# Designing a minibinder against a YCII-related domain-containing protein

The target is a YCII-related domain-containing protein from a Planctomycetota bacterium.

Target sequence: MPYFVVTIEYIQDMSVVEEHTPAHRAFSAGLKERGLLLMSGPFNPRTGGMLLLKAESVNDAVAAFEDDPFKKLDIAKYDIREWIPKVGIELFEQ

Starting binder sequence: SLRFDSSEEIMAAFDRIAELFAAYLRRHPGIGADETRDEIGIAARMRQRLRDGEISRATATEIVAGSYTYRRLALGVP

The predicted pose of the binder on its target:
Amino acid sequence: MPYFVVTIEYIQDMSVVEEHTPAHRAFSAGLKERGLLLMSGPFNPRTGGMLLLKAESVNDAVAAFEDDPFKKLDIAKYDIREWIPKVGIELFEQ
Amino acid sequence: SLRFDSSEEIMAAFDRIAELFAAYLRRHPGIGADETRDEIGIAARMRQRLRDGEISRATATEIVAGSYTYRRLALGVP
């Protein structure tokens, strides 16, 4: 099953980001519980973050975020790329 | 659904959220502790913004609900 690197970049003020961060984290926890999200975390400096997904297609990876408050409210700009792990692949299961 | 009748009740909910996350952080200081600390900070800041009239009760209620849902799903607590 393919991997996807998703980066988000905040395009609204941090005060707006903070208002929606708890709901976004709840959404992300839901993705992880469903087995779609493997890991995620913020950039330093905190201009956005990265999520590592496992999905059947790029269309499924894009669709995974339709209920994300950051996506729905245009709080962040999303970039989604299929990623093929090579070096260090032993850290992943399939 | 989460309902509050006053700003005072919502501010108490933020205080409870911060307390629950602080208790969790004391028991689980390892990886992920930064997000738990961040949630404590958010609760404190949103409490103050509600008190100052900078966010609505409806917005604050949504934030409280998100924090409880995140805690339940991510930290595996009821």
């Amino acid at each position: 099953m393919p991997y996807f690197v998703v980066t988000i970049e905040y395009i609204q003020d941090m005060s707006v980001v903070e208002e929606h961060t708890p709901a976004h984290r709840a959404f992300s926890a839901g993705l992880k519980e469903r087995g779609l999200l493997l890991m995620s975390g913020p950039f330093n400096p905190r201009t956005g973050g990265m999520l590592l997904l496992k999905a059947e297609s790029v269309n499924d990876a894009v669709a995974a975020f339709e209920d994300d408050p950051f996506k729905k409210l245009d709080i962040a700009k999303y970039d989604i790329r299929e990623w093929i792990p090579k070096v260090g692949i032993e850290l992943f299961e399939q | 659904s989460l309902r509050f009748d006053s700003s005072e009740e919502i501010m108490a909910a933020f205080d409870r959220i911060a307390e629950l996350f602080a208790a969790y952080l004391r028991r689980h200081p390892g990886i992920g502790a930064d997000e738990t600390r961040d949630e404590i900070g958010i609760a404190a800041r949103m409490r103050q913004r509600l008190r100052d009239g900078e966010i609505s009760r409806a917005t604050a209620t949504e934030i409280v609900a998100g924090s409880y849902t995140y805690r339940r799903l991510a930290l595996g607590v009821p």

Every structure and binding outcome here comes from computation rather than experiment.

## 1. Glu35 to Tyr

Q: What happens if we swap Glu35 to Tyr in the binder's second helix?

A: The swap is predicted to diminish binding sharply. Glu35 rests against the target's Arg25, whereas the mutant cannot be placed on the target with confidence. With no reliable new contacts to inspect, the cause stays open. The starting design remains the running best.

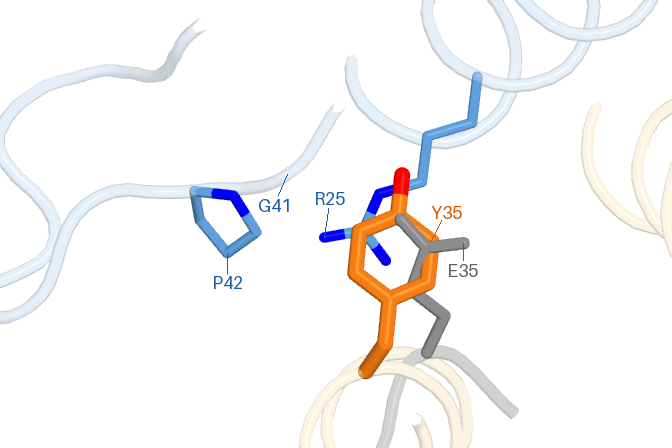
Binder Glu35 to Tyr, with the old side chain in gray, the new one in orange, and target Arg25, Gly41 and Pro42 in blue. The close-ups each come from a single predicted structure, whose polar contacts are dashed; the text counts only contacts that most of the models share.

## 2. Glu35 to Ile

Q: How does Glu35 to Ile fare at the same binder position?

A: It is predicted to be damaging. Isoleucine lies against target Arg25 just as glutamate does, so the contact survives. Losing a negative charge beside that arginine may matter in this version of the binder, though the contacts alone do not establish it. Glu35 stays.

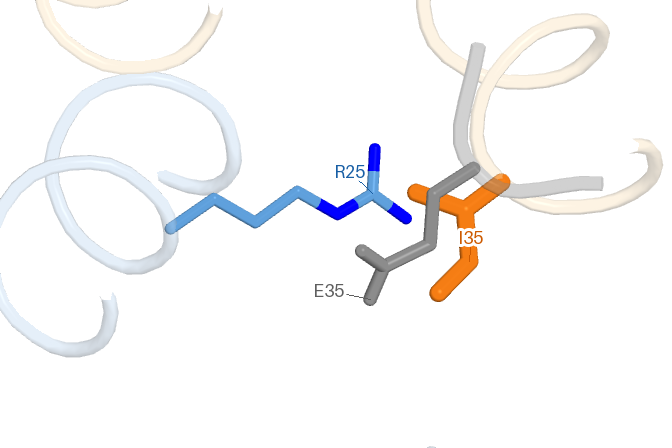
Binder Glu35 to Ile, beside target Arg25.

## 3. Glu39 to Met

Q: One turn along the binder's second helix, what does Glu39 to Met do?

A: Binding is predicted to diminish greatly. Glu39 forms a salt bridge with target Arg25, and with methionine there the binder has no dependable modelled placement. Methionine has similar reach but no charge and little ability to accept hydrogen bonds, which suggests that the arginine needs a polar partner here. The swap is dropped.

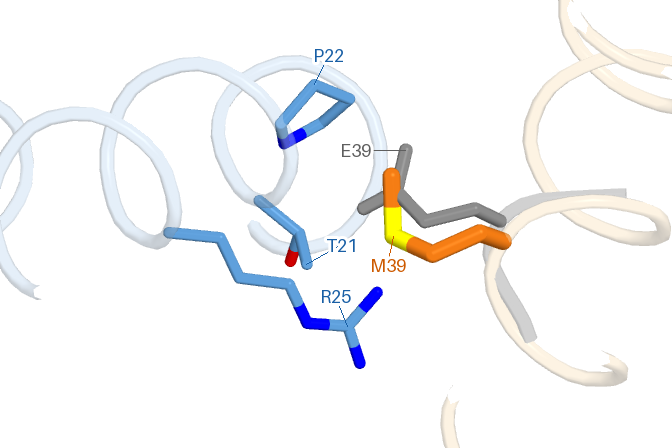
Binder Glu39 to Met, with the mutant laid onto the earlier design's pose near target Thr21, Pro22 and Arg25.

## 4. Gly66 to Ala and Ser67 to Phe

Q: In the binder's third helix, what comes of combining Gly66 to Ala with Ser67 to Phe?

A: Together they are predicted to boost binding. Gly66 only grazes target Pro22, Ala23 and Ala26, and Ser67 scarcely reaches Pro22. In the mutant, Ala66 sits against Pro22 and Ala23, and Phe67 also meets Pro22. Elsewhere, binder Glu39 gains close contact with target Arg25 as binder Asp38 loses its packing there. Binder Arg49 trades packing against target Glu19 for a hydrogen bond to the backbone of target Ser15.

The new side chains probably cover this nonpolar patch more fully, and alanine generally suits a helix better than glycine does. Neither swap is tested alone, so the credit belongs to the pair. This mutant becomes the running best.

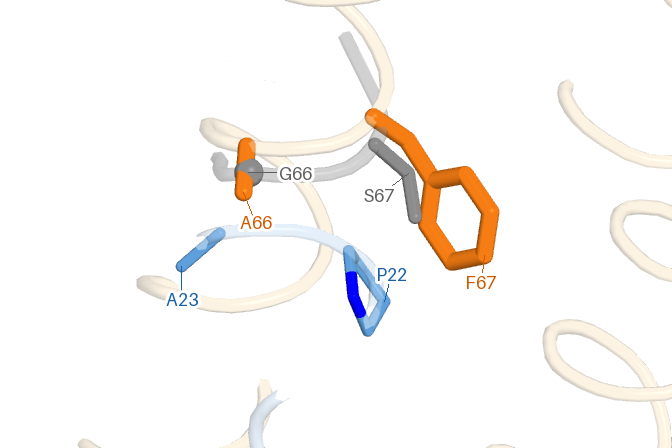
Binder Gly66 to Ala and Ser67 to Phe, with target Pro22 and Ala23.

## 5. Ile42 to Asp

Q: Back in the binder's second helix, what should we expect from Ile42 to Asp?

A: This mutant is predicted to be damaging to binding. Ile42 lies against target Thr21 and Pro22, while Asp42 instead forms salt bridges with target Arg25 and Arg46. Meanwhile, binder Asp38 loses its bridges to those arginines, and binder Glu39 loses its bridge to Arg25. The backbone of binder Thr36 gains a hydrogen bond to target Arg46, but binder Arg45 brings a like charge close to that residue.

The new acid seems to displace existing charge pairs while giving up nonpolar contact. Ile42 is kept.

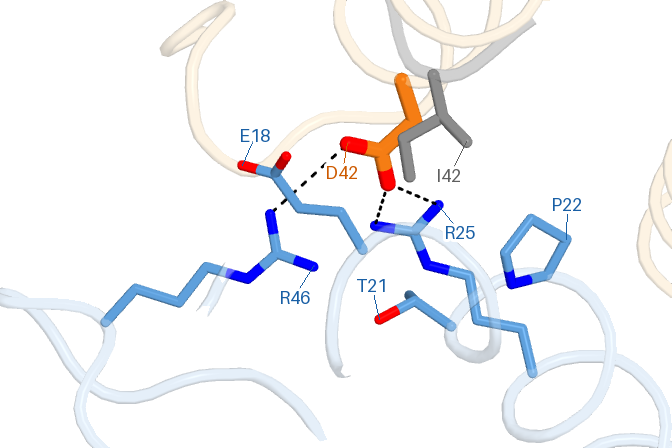
Binder Ile42 to Asp, among target Glu18, Thr21, Pro22, Arg25 and Arg46.

## 6. Glu35 to Tyr, with Ala66 and Phe67

Q: What does Glu35 to Tyr do in a binder that carries Ala66 and Phe67?

A: Here it is predicted to be advantageous. In the running best, Glu35 lies against target Arg25 and forms a salt bridge with it, while Tyr35 makes no lasting contact with the target. Binder Ile42 gains contact with target Glu18, and binder Leu73 with target Glu33, although binder Glu39 loses its packing against Arg25.

Tyrosine's own contacts do not explain the gain, which may come from a shift in how the binder sits. The same swap is predicted to be severely damaging in mutant 1, so its effect depends on the surrounding sequence. Tyr35 joins Ala66 and Phe67 in the running best.

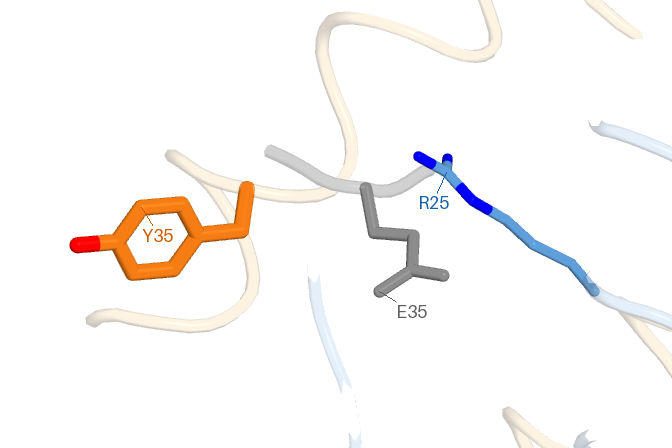
Binder Glu35 to Tyr, shown with target Arg25.

## 7. Ile42 to Arg and Arg45 to Lys

Q: Suppose the binder's second helix takes both Ile42 to Arg and Arg45 to Lys. What follows?

A: The pair is predicted to diminish binding steeply. Arg42 keeps isoleucine's contact with target Thr21 and Pro22 and forms a salt bridge with target Glu18, but its positive charge lies near target Arg25 and Arg46. Lys45 retains neither the packing nor the salt bridge that Arg45 has with Glu18. Binder Asp38 also loses its bridge to Arg46, and binder Met46 comes away from target Glu18 and Glu19.

Repulsion and lost packing are both plausible causes, and the blame cannot be divided between the swaps. Neither is carried forward.

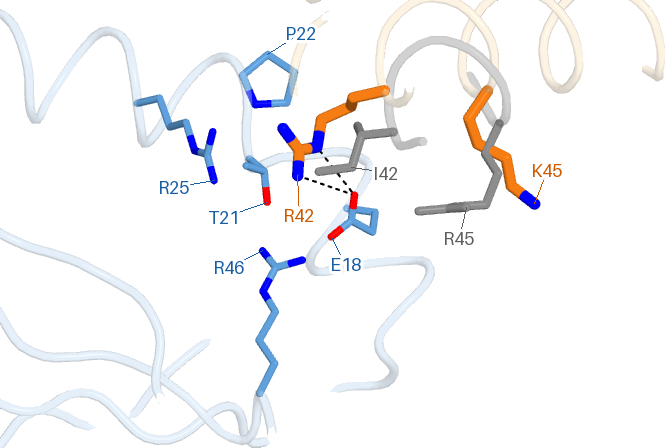
Binder Ile42 to Arg and Arg45 to Lys, with target Glu18, Thr21, Pro22, Arg25 and Arg46.

## 8. Asp38 to Glu

Q: Asp38 to Glu lengthens an acid in the binder's second helix by one carbon. What is the effect?

A: The longer acid is predicted to diminish binding. Glu38 keeps the salt bridges to target Arg25 and Arg46 and adds packing against Arg46. However, binder Ile42 loses touch with target Glu18, as does binder Leu73 with target Glu33. Making room for the extra length may nudge the rest of the interface. Asp38 remains.

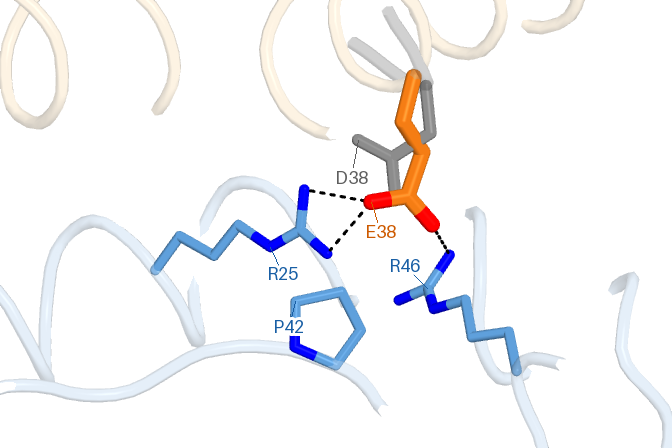
Binder Asp38 to Glu, near target Arg25, Pro42 and Arg46.

## 9. Ile42 to Asn

Q: How does the binder respond to Ile42 to Asn, which brings a neutral side chain of similar size?

A: The swap is predicted to be damaging. Ile42 fits against target Glu18, Thr21 and Pro22, and Asn42 replaces that fit with a hydrogen bond to the Glu18 backbone. The bond apparently does not repay the lost nonpolar contact, perhaps because an amide must shed water to enter the interface. The running best is unchanged.

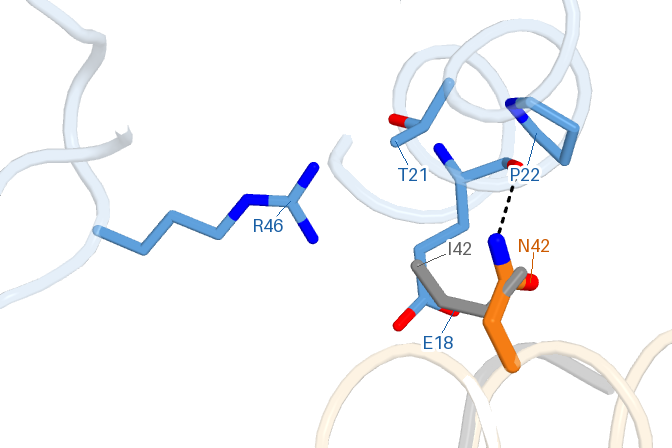
Binder Ile42 to Asn, with target Glu18, Thr21, Pro22 and Arg46.

## 10. Tyr70 to Glu

Q: What about Tyr70 to Glu, in the binder's third helix?

A: Binding is predicted to diminish. Like tyrosine, Glu70 lies against target Arg25 and Ala26, but it forms no salt bridge with the arginine despite its charge. Binder Tyr35 and Glu39 gain packing against Arg25, which is not enough to compensate. A broad ring probably covers this surface better than a flexible acid, and Tyr70 stays.

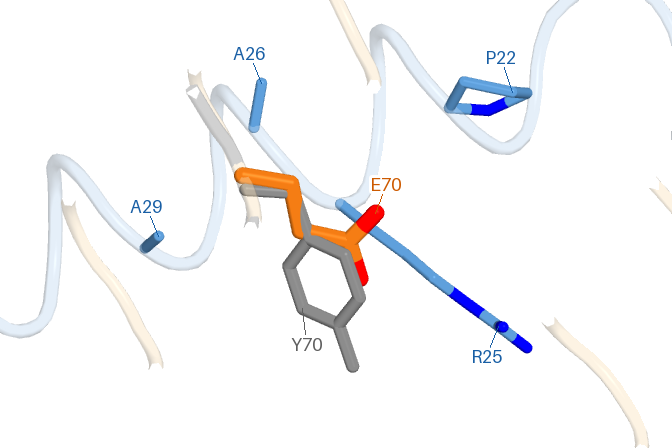
Binder Tyr70 to Glu, beside target Pro22, Arg25, Ala26 and Ala29.

## 11. Ala74 to Thr

Q: A turn farther along the same binder helix, how does Ala74 to Thr fare?

A: It is predicted to be severely damaging. Alanine and threonine alike only brush target Ala29, and neighboring binder Leu73 loses contact with target Glu33. Such small changes do not explain so large an effect. Threonine's branching close to the backbone may disturb the helix, but that is conjecture. Ala74 is retained.

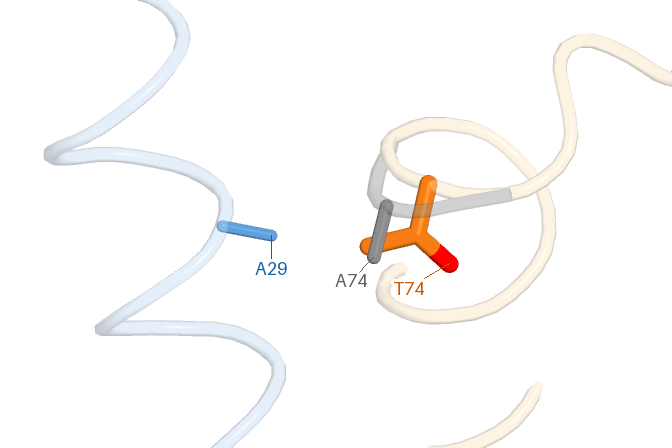
Binder Ala74 to Thr, next to target Ala29.

## 12. Glu39 to Asp and Leu73 to Val

Q: Glu39 to Asp and Leu73 to Val shorten side chains in the binder's second and third helices. What is the result?

A: The combination is predicted to diminish binding greatly. Asp39 preserves the salt bridge to target Arg25, and Val73 still meets target Ala29 and Glu33, so the contacts offer no clear explanation. Shorter side chains may reach the same partners with poorer geometry. Either swap or both could be responsible, and both are set aside.

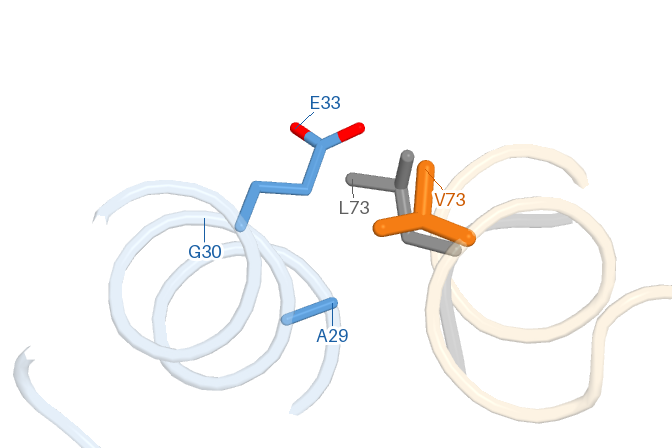
Binder Leu73 to Val, with target Ala29, Gly30 and Glu33.

## 13. Tyr70 to Leu

Q: What happens when the binder takes Tyr70 to Leu, trading an aromatic side chain for an aliphatic one?

A: Leucine is predicted to be damaging here. It keeps tyrosine's contacts with target Arg25 and Ala26. Binder Tyr35 and Glu39 settle against Arg25, with Tyr35 adding a hydrogen bond. However, binder Ile42, Met46 and Leu73 lose contact with target Glu18, Glu19 and Glu33, respectively.

Since glutamate also falls short, tyrosine's size and flat shape may help seat the whole interface. The running best keeps Tyr70.

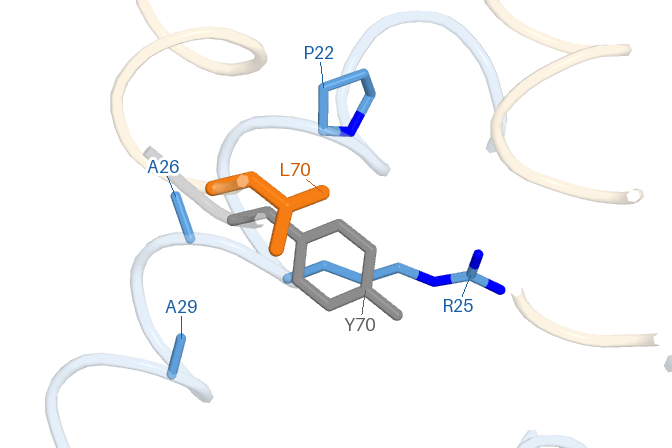
Binder Tyr70 to Leu, near target Pro22, Arg25, Ala26 and Ala29.

## 14. Ile42 to His

Q: Ile42 to His puts a ring into the binder's second helix. How does this mutant compare?

A: Its binding is predicted to diminish sharply. His42 keeps isoleucine's contacts with target Glu18, Thr21 and Pro22 and adds a hydrogen bond to the Glu18 backbone. Yet binder Asp38 loses its salt bridges to target Arg25 and Arg46, and binder Met46 parts from target Glu19. The polar ring seems to fit only at its neighbors' expense, so Ile42 stays.

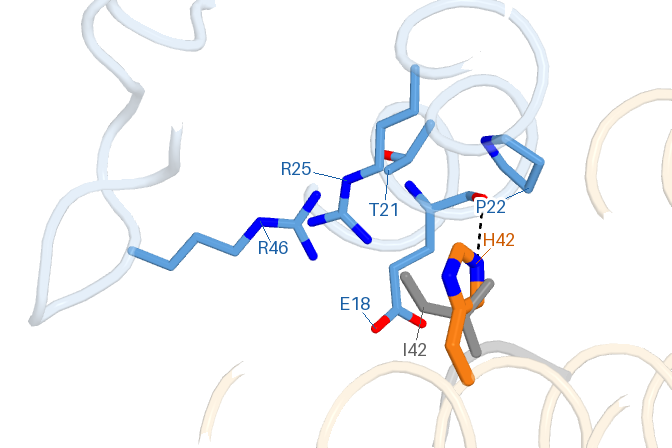
Binder Ile42 to His, among target Glu18, Thr21, Pro22, Arg25 and Arg46.

## 15. Ala74 to Leu

Q: Near the end of the binder's third helix, what does Ala74 to Leu bring?

A: This swap is predicted to diminish binding. Ala74 skims target Ala29, while Leu74 finds no stable target contact despite its length. The contacts again explain little, although the results for threonine and leucine both suggest that a small residue suits this position. Ala74 remains.

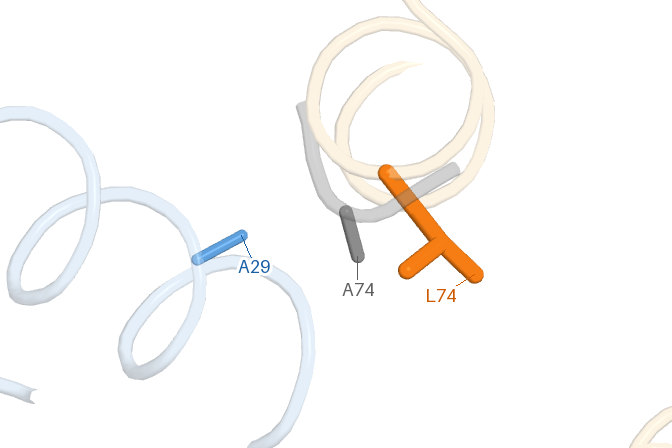
Binder Ala74 to Leu, shown with target Ala29.

## 16. Glu39 to Gln

Q: Glu39 to Gln turns an acid in the binder's second helix into an amide. What does that do?

A: It is predicted to boost binding. Glu39's salt bridge with target Arg25 gives way to a hydrogen bond and close packing from Gln39. Binder Tyr35 now also lies against Arg25 and hydrogen bonds to it.

Position 39 therefore appears not to need a charge, perhaps because binder Asp38 already supplies one. A polar tip at glutamate's reach would fit all the variants, since methionine lacks the polarity and aspartate, tested only in a pair, lacks the length. Gln39 enters the running best.

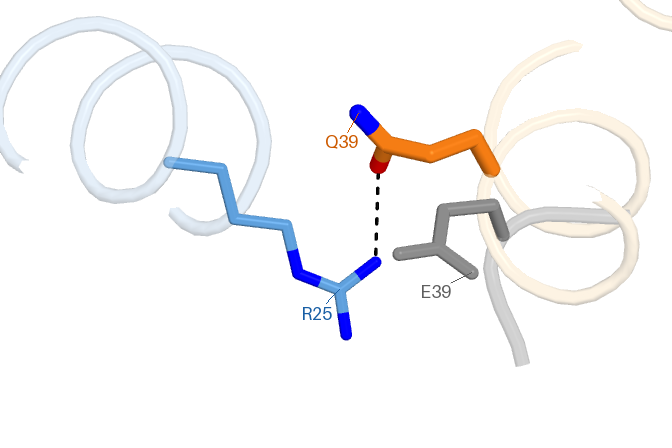
Binder Glu39 to Gln, beside target Arg25.

## What this target wants from a binder

The best design overall is mutant 16, which carries Glu35 to Tyr, Glu39 to Gln, Gly66 to Ala and Ser67 to Phe. Together these swaps are predicted to boost binding greatly over the start, and the interface is modelled with confidence.

Final binder sequence: SLRFDSSEEIMAAFDRIAELFAAYLRRHPGIGADYTRDQIGIAARMRQRLRDGEISRATATEIVAAFYTYRRLALGVP

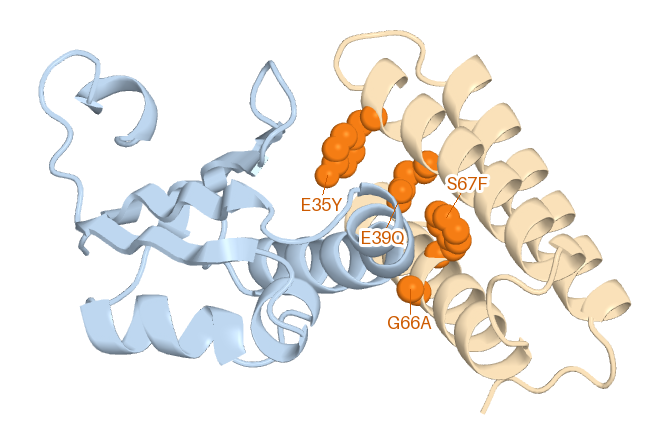
The whole final complex, with the target in pale blue, the binder in pale orange, and side chains that differ from the start as orange spheres.

Around target Arg25 and Arg46, the predictions favor a short acid at binder position 38 and a longer polar side chain, preferably glutamine, at 39. Binder Tyr35 also engages Arg25, but is favored only once Ala66 and Phe67 are present.

Around target Thr21, Pro22 and Ala23, they favor nonpolar cover from binder Ile42 and the pairing of Ala66 with Phe67. Farther along, binder Tyr70 is preferred over target Arg25 and Ala26, with a small alanine at binder position 74. Binder Leu73 meets target Ala29, though its role is never isolated.

At the target's acidic Glu18 and Glu19, binder Arg45 and Arg49 supply salt bridges, and Met46 and Thr59 add packing. Binder Ile63 and Thr69 rest on target Pro22 and Ala26, respectively. None of these binder residues is swapped alone, so their ideal side chains remain open.

The predictions argue against charged or polar residues at binder position 42, a longer acid at 38, methionine at 39, loss of the ring at 70, larger residues at 74, and shortening 39 and 73 together. They favor judging each swap by the whole interface, because a new salt bridge or hydrogen bond can come at the cost of contacts that are already there.